The binder covered a surface of a bacterial DUF6998 domain-containing protein made up of helical segments, short strands and lysine-bearing loops.

Target sequence: MPELIQEMYAIIHKLEENFPGRHFTPDGHLVGSIGEVLASHQYGLTLMPASFEKHDARSVDGRMVQIKATQGKSIGLSSQPDYLIVIKILPNGLSEEIFNGPGRLAWDNAGKMQKNGHRPISAFKLRGLMESVEEGQCIAKV

Starting design, a 78-residue minibinder: QFLSHLSRAEIVRRYMSDYQDHLDLKRGILTEANGFDENGYDADGQYWERGADEDALSPEKDAADLALFQRQLRRALA

Here is the predicted structure of the unmutated complex.
């Protein structure tokens, strides 16, 4: 499964090489779906049905998890999740963990609510908040 | 580890970029240099409003962000 995402990004880069100045990078719904697939694989999560509210997955130990993925430098939160995993999707389709902790910690430190219904929080801030998360609280990678 | 194969200069550059982008986000500075298109959409297609987050901008909070950046960088370079 992760290999397919890496192949997808490889194809995207070939397209961008052949059509300079045009962007083929995933956005919107596709970024979210890629993030869910990568995080579910990496952390052994069980994805909820697509229509499920608020949380995208359940961990092996039963926690309800919201998954956020970004190719950039910030994410938006529309509500306070029980547990939050944030990953950065790298240009080669691999991922880097930004946040793995209680949703309240991220929510309490997000910026002002915007008209789009989301509160922004930077990757910088999320990484910083991990200082407040004990290693035993994290959902382990499998 | 991901960081173990990066040069010290590359590590500094990455952490500095993340820190600067955080400051720009708080200040509402949404430019192509920061990864936003001319209409305010980021690399993931997420729209963000321009305009400073006044509650996030204070000398105390700016100092805390700087201290956090310095701690992150020291750990990454250790």
């Amino acid at each position: 499964m992760p290999e397919l995402i890496q192949e997808m990004y490889a194809i995207i880069h070939k397209l961008e090489e052949n059509f300079p100045g045009r962007h083929f990078t995933p956005d919107g719904h596709l970024v979210g779906s890629i993030g869910e697939v990568l995080a579910s694989h990496q952390y052994g999560l069980t994805l909820m049905p697509a229509s499920f509210e608020k949380h995208d997955a359940r961990s092996v130990d039963g926690r309800m998890v919201q998954i956020k993925a970004t190719q950039g430098k910030s994410i938006g939160l529309s509500s306070q999740p029980d547990y939050l995993i944030v990953i950065k999707i790298l240009p080669n389709g691999l991922s880097e963990e930004i946040f793995n902790g209680p949703g309240r910690l991220a929510w309490d430190n997000a910026g002002k609510m915007q008209k789009n219904g989301h509160r922004p929080i930077s990757a910088f801030k999320l990484r910083g908040l991990m200082e407040s998360v004990e290693e035993g609280q994290c959902i382990a990678k499998v | 580890q991901f960081l173990s194969h990066l040069s010290r200069a590359e590590i500094v550059r990455r952490y500095m970029s993340d820190y600067q982008d955080h400051l720009d986000l708080k200040r509402g500075i949404l430019t192509e240099a920061n990864g936003f298109d001319e209409n305010g959409y980021d690399a993931d297609g997420q729209y963000w409003e321009r305009g400073a987050d006044e509650d996030a901008l204070s000398p105390e909070k700016d100092a805390a962000d700087l201290a956090l950046f310095q701690r992150q960088l020291r750990r990454a370079l250790a």

All structures and outcomes were computed, not measured, with each predicted complex judged at its interface. Target residues are identified as such, and all others belong to the binder.

## Candidate 1

W48H, D53H and D65V together underperformed the start by a wide margin in silico. W48 had lain against target I75, G76 and P120, D53 against target K112, and D65 against target F124. Shrinking the tryptophan may have cost packing, but no reliable pose emerged to show this.

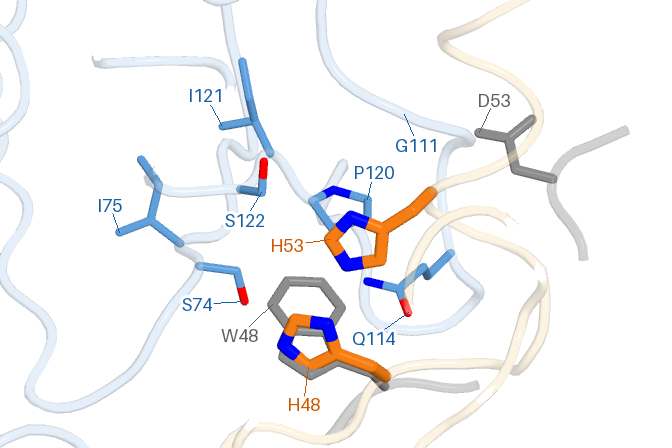
W48H and D53H (old side chains gray, new orange) near target I75, G111 and P120 (blue). Throughout, dashed lines are the polar contacts of just the one model drawn; the text goes by what most predictions agree on, which may be fewer bonds.

## Candidate 2

H22I with D44S was far inferior to the start by the score. H22 had hydrogen-bonded to target S122, and D44 to target T70 and Q71. The complex could not be modelled confidently, although isoleucine's nonpolar side chain and serine's shorter reach were both plausible liabilities.

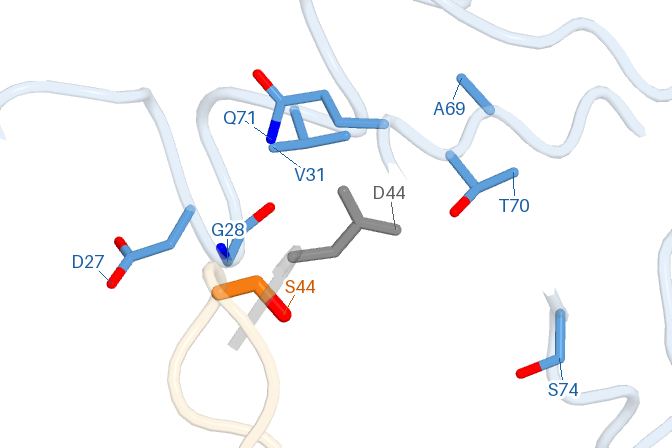
D44S, superimposed on the earlier pose, near target G28, T70 and Q71.

## Candidate 3

R14Y, G35E and F36Y outperformed the start in silico, giving the current lead. In helix 1, R14 had lacked stable target contacts, whereas Y14 rested against target K88 and hydrogen-bonded to target E96 and R127. In the loop, E35 formed a salt bridge with target K73, and Y36 grazed target S74. Their separate contributions were unresolved.

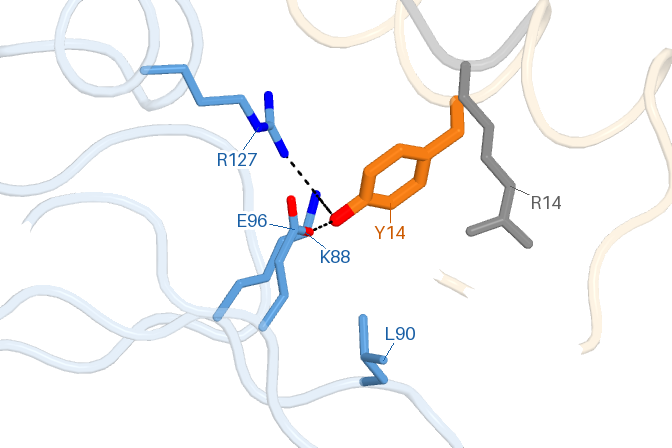
R14Y beside target K88, L90, E96 and R127.

## Candidate 4

Y14N with L68S scored about level with the current lead and was not retained. N14 only brushed target L90 and E96, and S68 largely withdrew from target F124 and G128. A new hydrogen bond from Y15 to target R127 may have partly compensated.

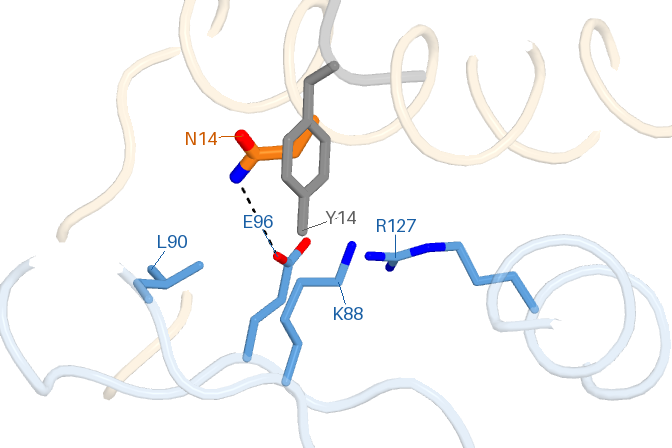
Y14N beside target K88, L90 and E96.

## Candidate 5

The replacements Y14K, E49T and D65V greatly underperformed the current lead in silico. The original residues had contacted target K88, K115 and F124, respectively, and no dependable pose was obtained. Adding a lysine and removing two acids may have suited this locally basic surface poorly.

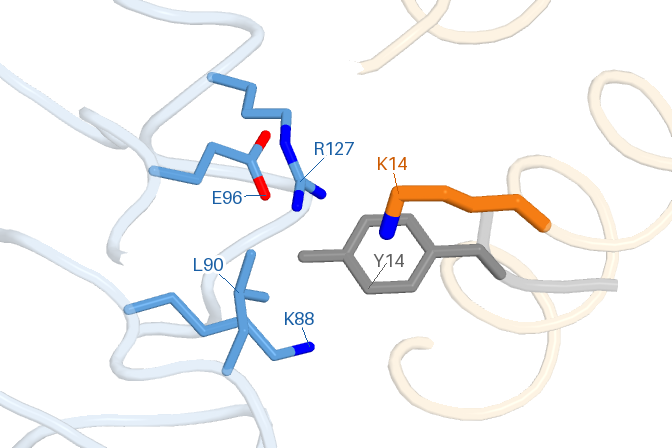
Y14K, superimposed on the earlier pose, near target K88, E96 and R127.

## Candidate 6

By the score, D44E, L68V and F69L were inferior to the current lead. E44 kept the charge but lost the hydrogen bonds to target G28, T70 and Q71, suggesting that it was too long. In helix 2, V68 and L69 still met target F124, although V68 no longer reached target G128.

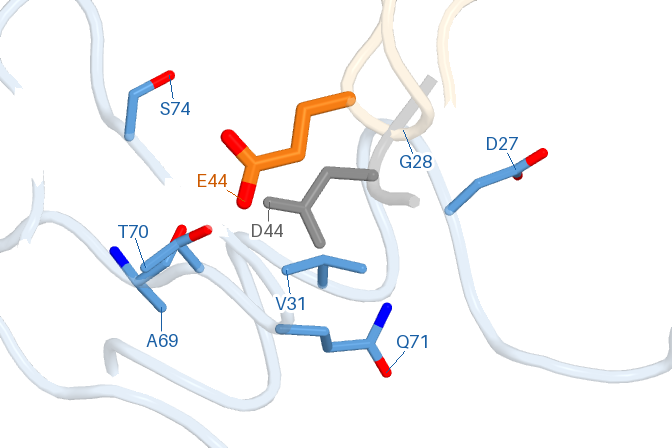
D44E among target G28, V31, T70 and Q71.

## Candidate 7

E49D left the score essentially unchanged, and the current lead stood. The shorter acid preserved the loop's packing and hydrogen bonds with target Q114 and K115, probably in part because the bond to target Q114 came from the binder's backbone.

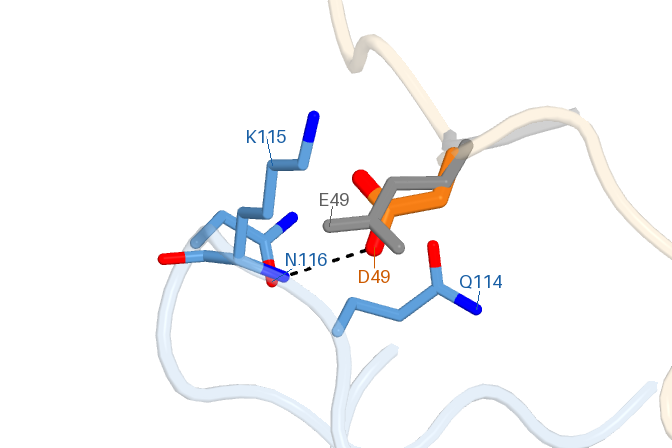
E49D alongside target Q114, K115 and N116.

## Candidate 8

H22S, Y47Q and L68Y proved far inferior to the current lead by the score. H22 and L68 had both pressed against target F124, while the backbone of Y47 bonded to target N116. Packing around target F124 may have suffered, but the variant's placement was too uncertain to tell.

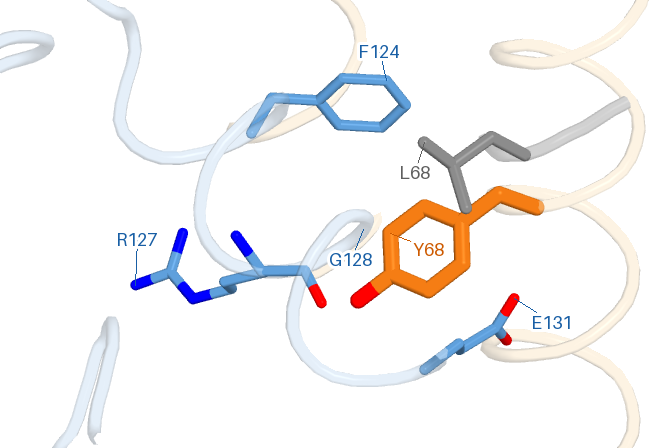
L68Y near target F124, G128 and E131.

## Candidate 9

G51E with L68M was superior by the score and became the current lead. Where glycine had merely skimmed target K112, E51 formed a salt bridge. M68 kept leucine's contacts with target F124 and G128, and its longer, flexible chain also reached target E131. Either replacement could have supplied the gain.

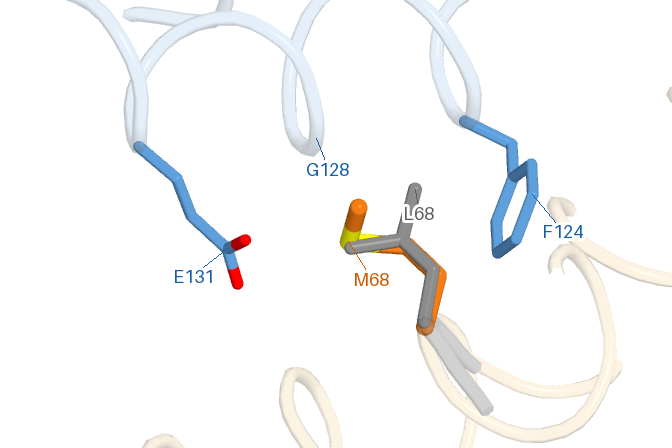
L68M against target F124, G128 and E131.

## Candidate 10

E35G, restoring the starting residue, outperformed the current lead in silico and was carried forward. E35 had leaned on target K73, whereas glycine made no lasting contact. However, the backbone of A33 now hydrogen-bonded to target K73, and D21 to target S74. Glycine's flexibility may have let the loop settle more favorably.

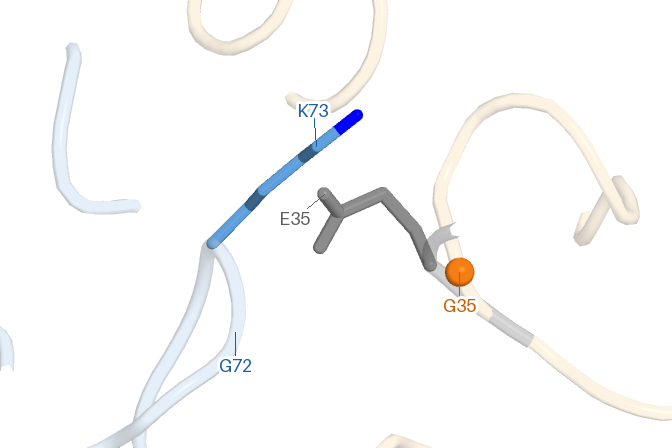
E35G near target G72 and K73.

## Candidate 11

D18N underperformed the current lead in silico. On helix 1, D18 had formed salt bridges with target K88 and R127, while N18 made only a hydrogen bond to the latter. Because the two side chains are similar in size, the lost charge was the likely cause.

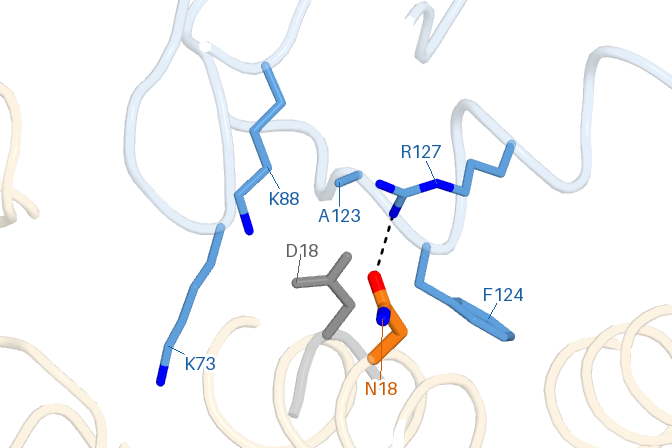
D18N near target K88, F124 and R127.

## Candidate 12

The combination of E10Q, N34A and Q46N was inferior to the current lead by the score. Position 10 had no stable target contact in either form. Light loop contacts disappeared, from N34 to target K73 and from Q46 to target N116 and H118, as did the backbone bond from A33 to target K73.

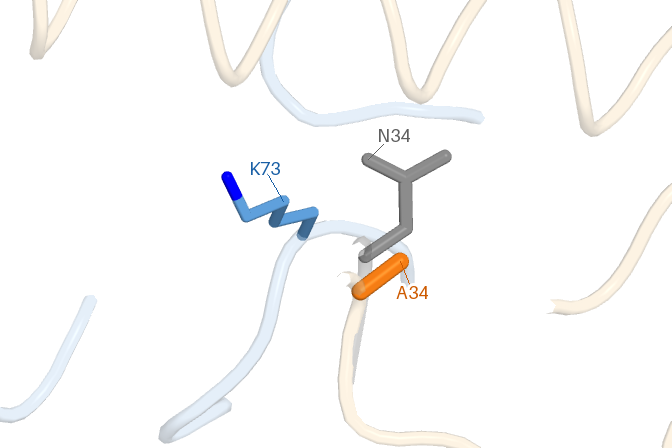
N34A near target K73.

## Candidate 13

F2M roughly tied with the current lead in silico and was not adopted. Near the binder's N-terminus, methionine kept phenylalanine's contact with target L90 and added target L94 and S95. The broader contact brought no evident benefit.

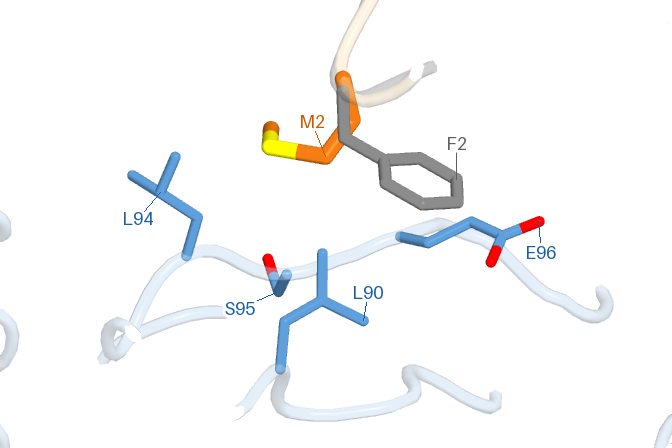
F2M beside target L90, L94 and S95.

## Candidate 14

In silico, Y14W with H22S fell far short of the current lead. The bulkier W14 lost tyrosine's packing and its hydrogen bond to target E96. S22 still bonded to target S122 and touched target F124, but no longer reached target K125. The salt bridge from D18 to target K88 also vanished, leaving several possible causes.

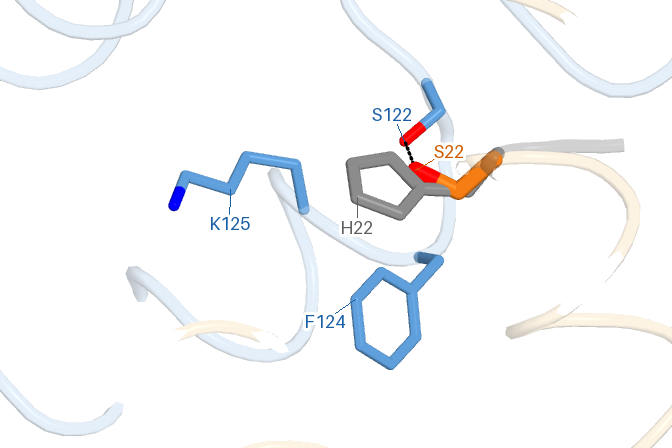
H22S against target S122, F124 and K125.

## Candidate 15

W48Y with D53N was inferior to the current lead by the score. Y48 gained a hydrogen bond to the backbone of target S74 but lost contact with target I75. Position 53 remained at the fringe of target G111 and K112. The smaller ring was a plausible cause, although the lost charge could also have mattered.

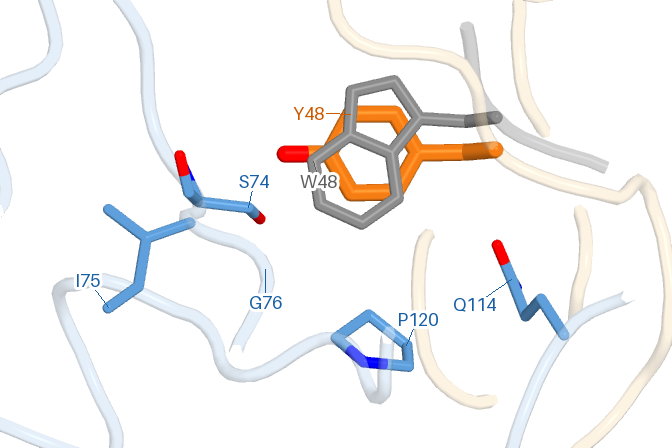
W48Y near target S74, I75 and P120.

## Candidate 16

Q72E made no appreciable difference to the score, so the current lead was kept. In helix 2, Q72 had hydrogen-bonded to the backbone of target F124, whereas E72 only grazed target F124 and R127. That bond appeared dispensable.

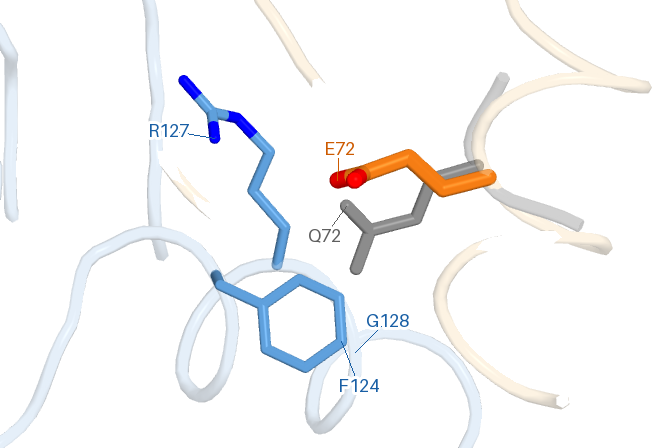
Q72E near target F124, R127 and G128.

## Candidate 17

N34A alone underperformed the current lead in silico. The faint contact with target K73 was lost, together with the neighboring backbone bond from A33 to that lysine. Asparagine may have supported the loop's shape, and its removal could also account for candidate 12.

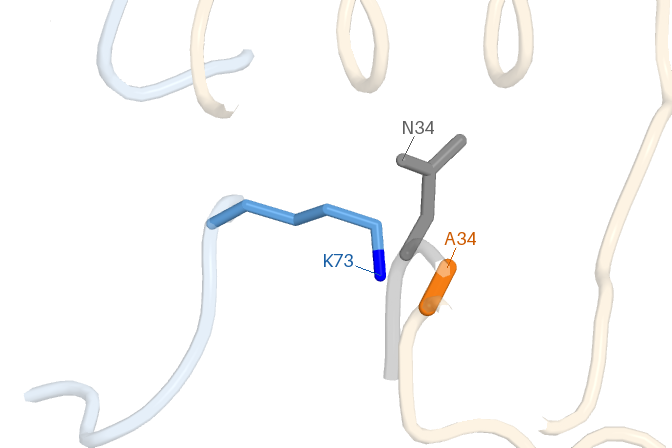
N34A beside target K73.

## Candidate 18

Y36W with D44K was inferior to the current lead by the score. W36, like tyrosine, scarcely met target S74. K44 lost the hydrogen bonds to target G28, T70 and Q71, suggesting that a long, positive side chain could not substitute for the compact acid.

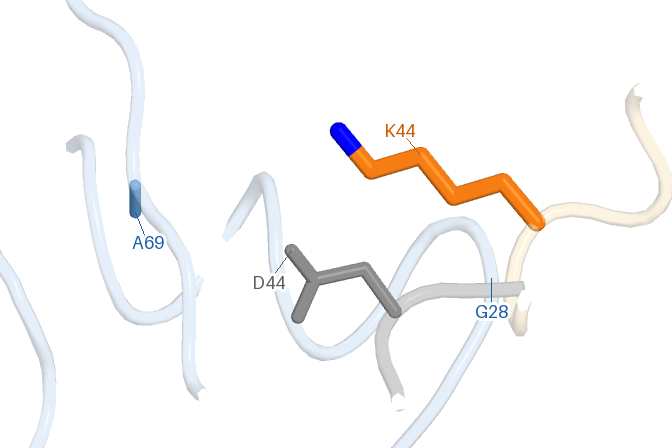
D44K near target G28 and A69, with the earlier binder superimposed on the new pose.

## Overall result and interface preferences

Candidate 10 was the best design overall and far superior to the start by the score. It carried R14Y, F36Y, G51E and L68M, and its interface was predicted with confidence.

Final sequence: QFLSHLSRAEIVRYYMSDYQDHLDLKRGILTEANGYDENGYDADGQYWEREADEDALSPEKDAADLAMFQRQLRRALA

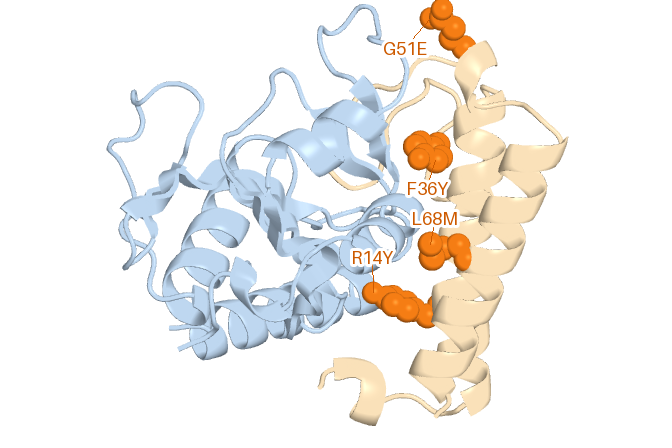
The final complex, with the target pale blue, the binder pale orange and side chains differing from the start as orange spheres.

On helix 1, the predictions favored an acid at position 18, facing target K88 and R127. In the loop, they favored N34 and G35, apparently to present the backbone to target K73. Single replacements supported these preferences.

Combined replacements pointed, less certainly, to aspartate at 44 for hydrogen bonds to target T70 and Q71, tryptophan at 48 over target I75 and P120, and histidine at 22 beside target S122. Y19, H22, D65, M68 and F69 surrounded target F124. Y14, E51 and M68 accompanied gains, although small polar residues at 14 and 68 were tolerated together. Positions 2, 49 and 72 accepted methionine, aspartate and glutamate, respectively.

The predictions argued against neutralizing D18, or placing alanine at 34 or glutamate at 35. More tentatively, they disfavored shrinking H22 or W48, changing the length or charge of D44, and introducing valine at 65 or lysine or tryptophan at 14.